The target is an AraC effector-binding domain-containing protein from an unclassified Methylibium.

Target sequence: MDDVTILQFPATRVAYLRHVGPYGSPAISQTWLRFSAWAAQRGLFQPDRRVLGAAQDRPPFTAPEQCRYDCCVEVDAAFQPEADVAVQVLPGGPYACVRYSGAGIAALHQAWSRLFREWLPASGRQATDGPALEWYDRPMEIDVKTGYLTCLLCVPLQAM

Starting minibinder sequence: METKEELLEEIKKFVKELKELKKSEDEEGYDEKFFKLIVKFIYLARAAQKKGLGKEFYEIIKEL

This is the structural model for those sequences.
């Protein structure tokens, strides 16, 4: 996996809506729809704000029905939680990052598996317990002809 | 460069696409198609905000 880059991220304050259940569940997409409508209504999708998915758990160590996935948008210090949208700070520090570009949940899961099971063991680095991130880091270029999407897949690393 | 009118038409097309996709919830590939539409939705929301079309965007998507 020759395209992994280690990036330094700042700690990031986010508003989030949490899904609990198996990663890969179609209910996560419903949570994204609810969260995105809520956030759009409040003007939170400004061009300079990060939009992230945060997988808080590691499934075989966490039962699939207890896995937490957070749909996140970066917010400033003035933002206050409301209803089922809460606030958290995603940890700063080094992350091993790889670009996912393509179609399909299976391909996305394969990219995650290669990062955790192939790159990380070979790297001499260790992951923290912090969330693994899907960072939509570009002005979301949607190739409407192909339905192609892209994001960075990011694993938090312990300091050396 | 996308005009305001072009963007509003894309948002209306998105709503139609999502409604049509929801009719096929049990079909193979539904989850992948739905995820792609959610990524497109976030893009459209950001584009609308940038062009000052937040009210119009909300009026179109409130049916969802």
């Amino acid at each position: 996996m020759d395209d992994v880059t280690i990036l330094q991220f700042p700690a990031t304050r986010v508003a989030y809506l949490r899904h609990v259940g198996p990663y890969g569940s179609p209910a996560i997409s419903q949570t994204w729809l609810r969260f995105s409508a809520w956030a759009a209504q409040r003007g939170l999708f400004q061009p300079d704000r990060r939009v992230l998915g945060a997988a808080q758990d590691r499934p075989p160590f966490t039962a699939p029905e207890q896995c937490r996935y957070d749909c996140c948008v970066e917010v400033d210090a003035a933002f206050q939680p409301e209803a089922d949208v809460a606030v958290q700070v995603l940890p700063g520090g080094p992350y091993a990052c790889v670009r996912y570009s393509g179609a399909g949940i299976a391909a996305l899961h394969q990219a995650w598996s290669r990062l955790f099971r192939e790159w990380l063991p070979a790297s001499g680095r260790q992951a923290t317990d912090g969330p693994a991130l899907e960072w939509y880091d570009r002005p979301m270029e949607i190739d409407v002809k192909t339905g192609y999407l892209t994001c960075l897949l990011c694993v938090p690393l312990q300091a050396m | 460069m996308e005009t305001k009118e072009e963007l509003l038409e894309e948002i209306k097309k998105f709503v139609k696409e999502l409604k049509e996709l929801k009719k096929s919830e049990d079909e193979e590939g539904y989850d992948e198609k739905f995820f792609k539409l959610i990524v497109k939705f976030i893009y459209l929301a950001r584009a609308a905000q940038k062009k000052g079309l937040g009210k119009e965007f909300y009026e179109i998507i409130k049916e969802l």

All structures and binding effects described here are predicted by computation, and none has been measured.

## Step 1: E32D+A45L+Q49E

This combination is a poorer predicted binder than the starting design. In the binder's second helix, E32, A45 and Q49 originally touch target G104, F45 and G43, respectively. Leucine adds bulk and glutamate adds charge, but the mutant cannot be placed reliably, so the cause stays open.

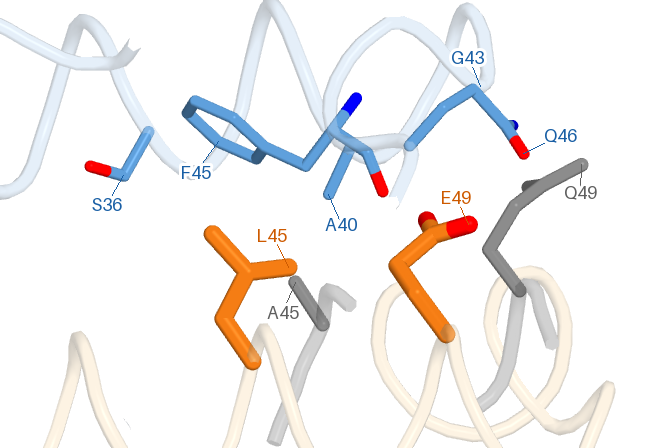
A45L and Q49E near target G43 and F45, with old side chains gray, new ones orange and target residues blue. Each close-up shows one of several predicted models, with close polar atoms joined by dashes; only those that persist from model to model count as bonds in the text.

## Step 2: F41Y+L64M

The pair also gives a poorer predicted binder. Binder F41 rests on target L33, S36 and A37, while the terminal L64 only grazes L33. A hydroxyl may suit that largely nonpolar patch badly, though the new binding geometry is too uncertain to tell.

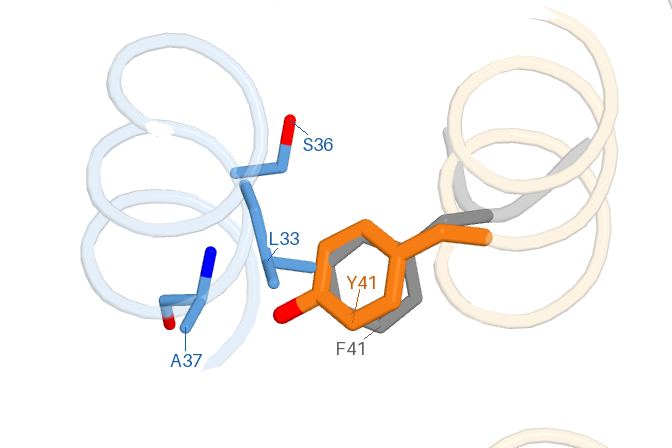
F41Y beside target L33, S36 and A37.

## Step 3: F35M+I38M

Predicted binding is about the same. In the second helix, F35 meets target L149 and I38 meets target W32 and L33. Methionine keeps both positions hydrophobic, but its contacts cannot be assigned with confidence.

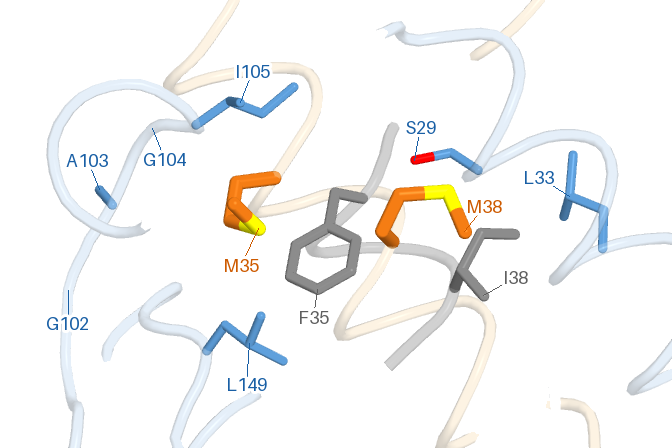
F35M and I38M near target L33, I105 and L149.

## Step 4: Y43M

The mutant is a comparable predicted binder. Methionine lies against target M140 as tyrosine does, suggesting that this contact does not require a ring. Binder L18, in the first helix, loses touch with target L33.

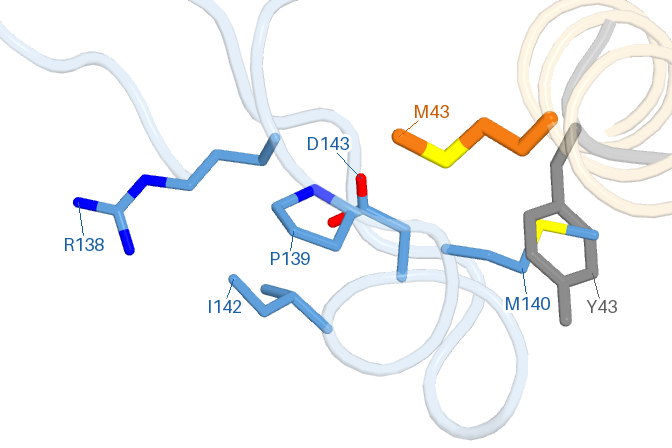
Y43M beside target P139 and M140.

## Step 5: R46Y

Again, predicted binding hardly moves. Binder R46 lies against target F45 and V51 and hydrogen-bonds to the backbone of target R49. No dependable arrangement emerges to show what tyrosine does instead.

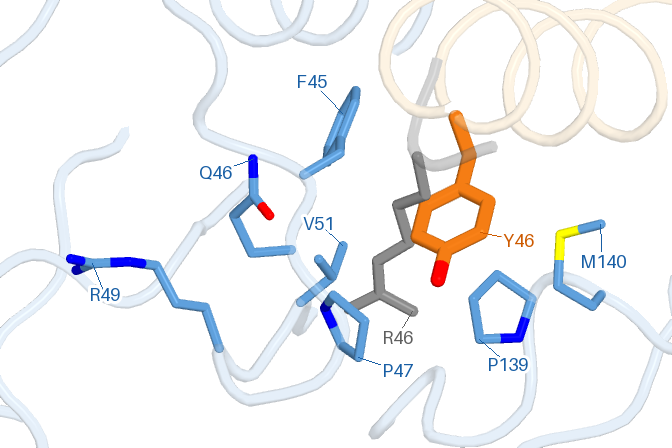
R46Y among target F45, R49 and V51.

## Step 6: F34I+Q49R

Together these make neither a better nor a poorer predicted binder. Binder F34 covers target S29 and Q30, whereas isoleucine only brushes S29 and L33. Arginine at 49 keeps target G43 and adds Q46. Elsewhere, binder F41 trades target L33 for A40, and binder I61 leaves target A37. Gains and losses may cancel.

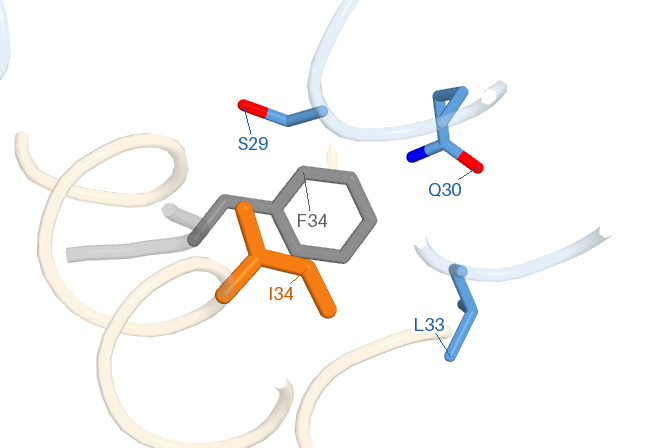
F34I beside target S29, Q30 and L33.

## Step 7: D31Y+F41L

This variant is a similar predicted binder, so the starting design remains the working design. Tyrosine replaces a small acid next to target P26, and leucine replaces the ring over target L33, S36 and A37. Their new contacts are unresolved.

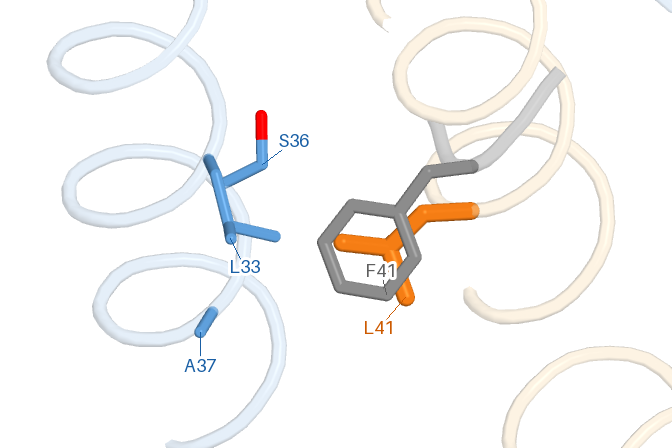
F41L facing target L33, S36 and A37.

## Step 8: E32D+V39M+F41L

The result is a better predicted binder and becomes the working design. Binder D32 retains target G104 and adds a hydrogen bond to the I105 backbone. Valine at 39 reaches only target L149, while the longer methionine also meets W32 and Y136, plausibly filling a hydrophobic recess. Binder L41 keeps just target S36, and binder Q49 gains a hydrogen bond to target Q46. M39 is the only mutation not tried earlier, but its share is not isolated.

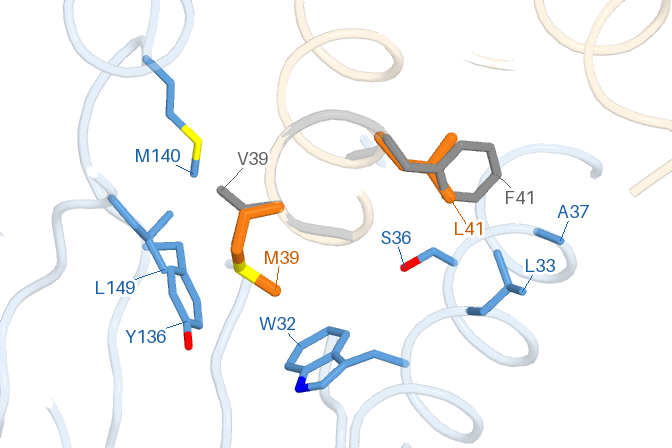
V39M and F41L near target W32, S36, Y136 and L149.

## Step 9: D31W+M39Y+K40V

These mutations yield a poorer predicted binder than the new working design. They replace binder D31 at target P26, M39 at target W32, Y136 and L149, and K40 at target V144. Two large rings could crowd the interface, but the complex is modelled too uncertainly to confirm that.

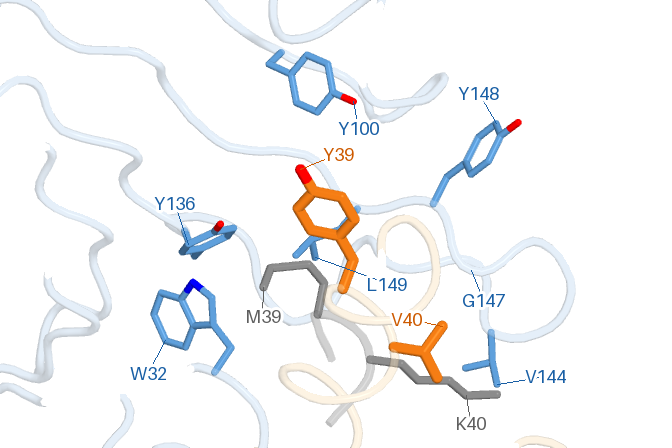
M39Y and K40V near target W32, Y136, V144 and L149.

## Step 10: I38A+Y58N

Here the design is a better predicted binder, and both mutations are carried forward. Alanine at 38 still touches target W32 and L33. In the third helix, Y58 rests on target Q41, while asparagine only skims A40 and Q41. Binder L41 gains target A37, although binder K36 and Q49 lose target A103 and G43. Smaller side chains may let the binder settle more comfortably, but neither mutation is tested alone.

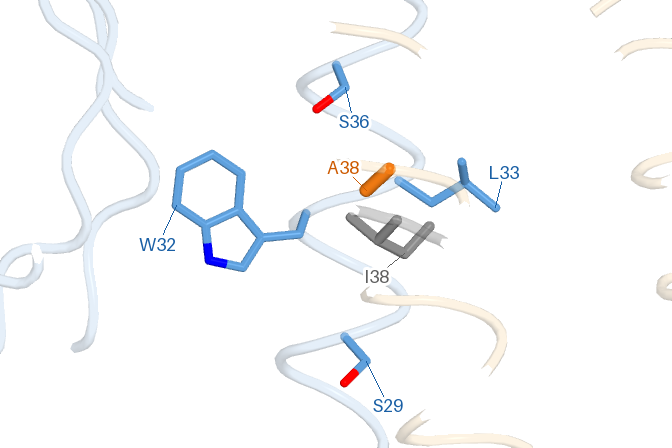
I38A against target W32 and L33.

## Step 11: M39Q+Y43M

A poorer predicted binder results. In the working design, M39 now contacts target W32, Y136 and M140, and glutamine keeps only Y136. Position 43 holds target P139 and M140 with either side chain. Since Y43M alone is neutral in step 4, the likelier cause is a polar amide in the hydrophobic site at 39.

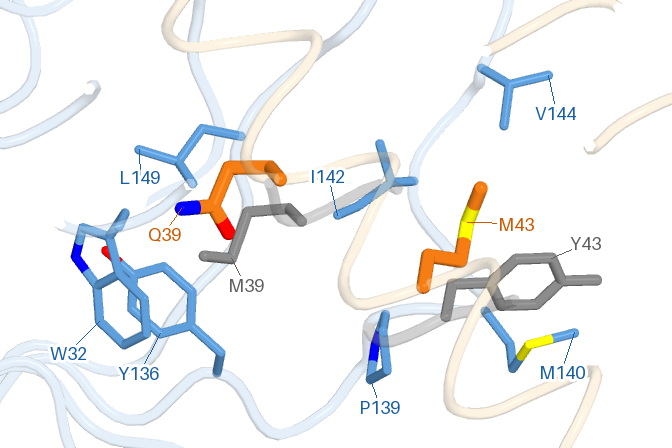
M39Q and Y43M near target W32, Y136, P139 and M140.

## Step 12: F35Y+L64E

This is probably a poorer predicted binder. Tyrosine keeps binder F35's contacts with target W32, Y136 and L149, adds S29 and I105, and hydrogen-bonds to Y136. Glutamate at 64 gives up leucine's faint touch on target Q41, and binder D32 regains target G104. The added contacts do not explain a decline, though burying a hydroxyl may cost more than its bond returns.

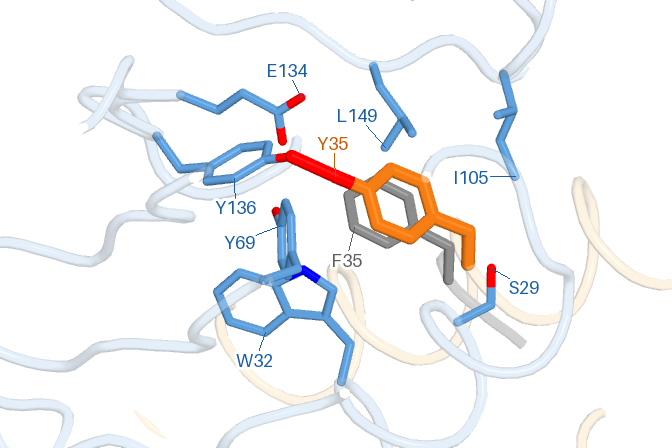
F35Y among target W32, I105, Y136 and L149.

## Step 13: F34H+I42F

The pair makes a far poorer predicted binder. Histidine at 34 keeps target S29 but loses Q30 and L33. Binder I42 fits against target S36, F45 and V51, whereas phenylalanine turns to W32 and Y136. Binder Q49 also shifts from target Q46 toward G43 and F45. Both added polarity at 34 and excess bulk at 42 could contribute.

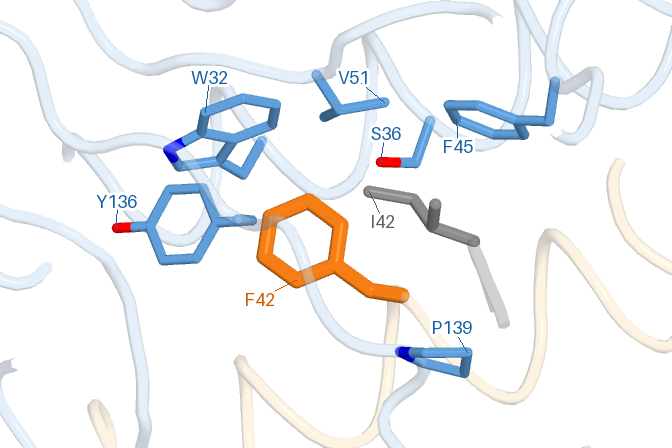
I42F among target W32, F45, V51 and Y136.

## Step 14: D31E+A38S+L64K

Despite two conservative mutations, this is a poorer predicted binder. Binder D31 touches target P26 and I105 and hydrogen-bonds to S29 through its own backbone; glutamate retains only P26. Serine at 38 stays against target W32 and L33 and adds hydrogen bonds to the S29 and L33 backbone, which may not repay the loss of water around its hydroxyl. Lysine at 64 has no lasting contact.

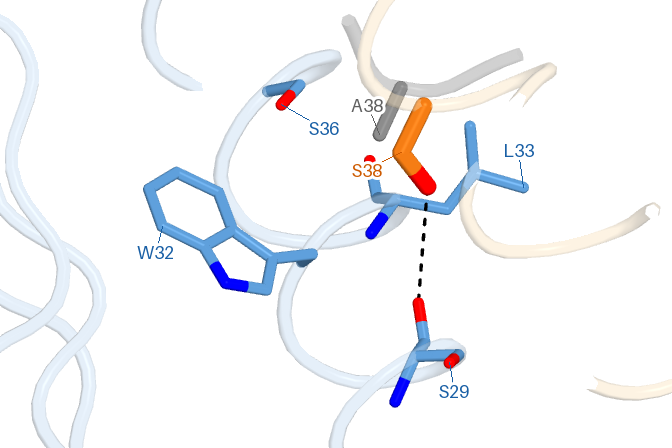
A38S near target S29, W32 and L33.

## Step 15: F35Y+I42Y+R46E

With these three, the design is a far poorer predicted binder and has no well-defined placement. Hydroxyl-bearing rings enter the hydrophobic sites of binder F35 and I42. Glutamate reverses the charge at 46 and cannot donate arginine's hydrogen bond to the target R49 backbone. Any of these could be responsible.

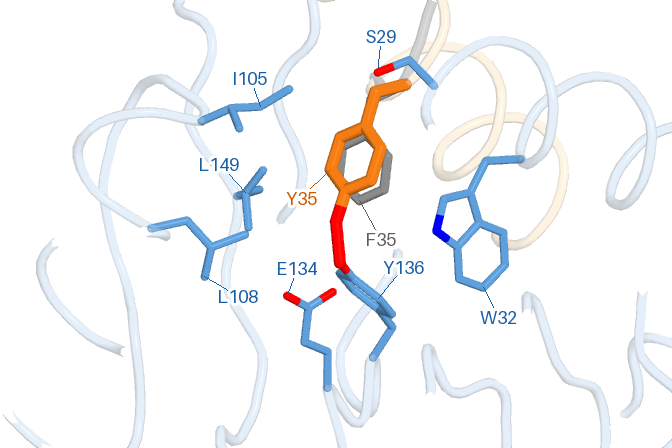
F35Y near target W32, Y136 and L149.

## Step 16: R46Y

On the current working design, this mutation gives a poorer predicted binder, unlike in step 5. Tyrosine preserves the target F45 contact and R49 backbone bond, adds Q46, P47, P139 and M140, and bonds to the Q46 backbone. Binder A47 gains target M140, but binder I42 loses target V51 and binder Q49 loses its packing against target Q46. The ring may disturb neighbours whose fit matters more in this background.

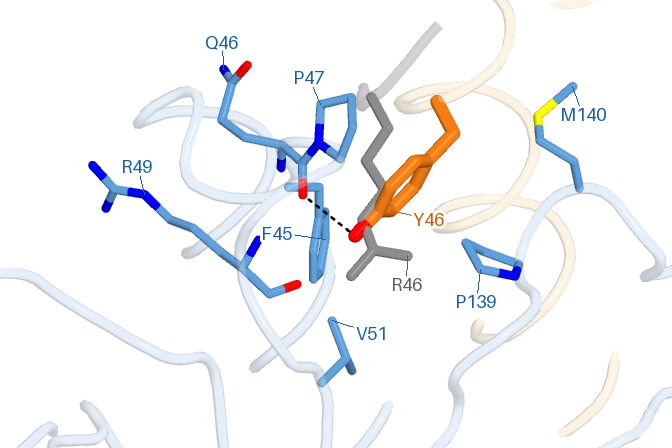
R46Y among target F45, P47, R49 and M140.

## Step 17: F34I

The single mutation makes a far better predicted binder and is kept. Isoleucine touches the same target residues as phenylalanine, S29, Q30 and L33, so contacts alone do not explain the gain. A compact, branched side chain may fit this helical surface more closely. The lack of benefit in step 6 could reflect either Q49R or the earlier background.

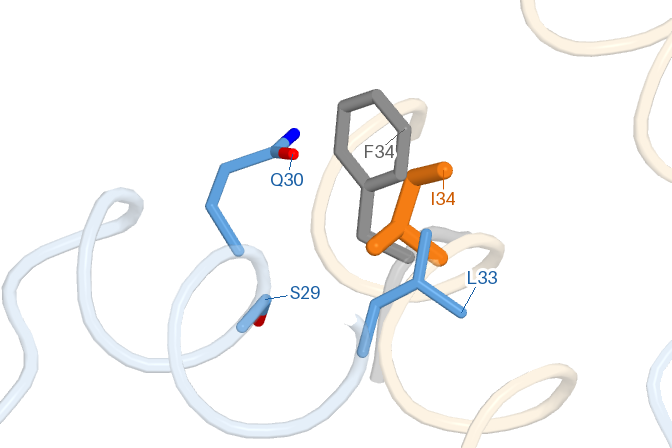
F34I against target S29, Q30 and L33.

## The final design

The best design carries E32D+F34I+A38I's reverse, I38A, together with V39M+F41L+Y58N. It is a far better predicted binder than the starting design, and its interface is modelled with confidence.

Final sequence: METKEELLEEIKKFVKELKELKKSEDEEGYDDKIFKLAMKLIYLARAAQKKGLGKEFNEIIKEL

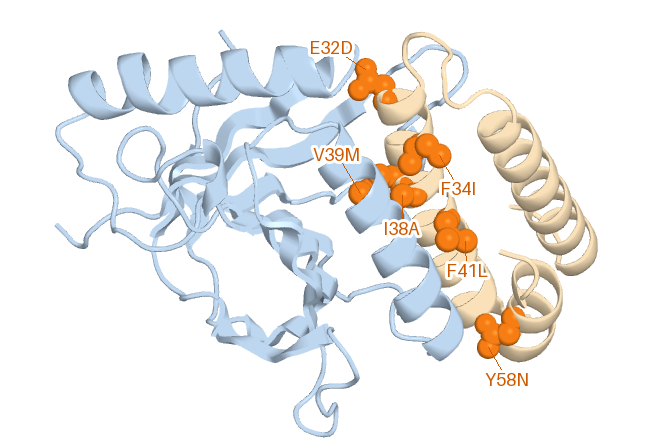
The final complex, with the target pale blue, the binder pale orange and side chains that differ from the start as orange spheres.

## What this target wants

The predictions favor a hydrophobic face on the binder's second helix, with modest side chains against the target helix spanning S29 to A37. Isoleucine at 34 has the clearest support, while alanine at 38 and leucine at 41 help only as parts of combinations. Binder F35 and M39 supply larger nonpolar surfaces to target W32 and Y136, and binder I42 suits target F45 and V51. Position 43 appears to accept tyrosine or methionine against target M140.

At the edges, the favored design uses D31, K36, R46, Q49 and N58 to hydrogen-bond with target S29, G147, R49, Q46 and Q41, respectively, mostly through backbone atoms.

Combinations that put polar groups at binder 34, 35, 38 or 39, or rings at 42, are predicted to bind less well and are best avoided, although individual blame is uncertain. Extra contacts and hydrogen bonds do not guarantee a better prediction, and a mutation that looks neutral in one design deserves retesting once its neighbours change.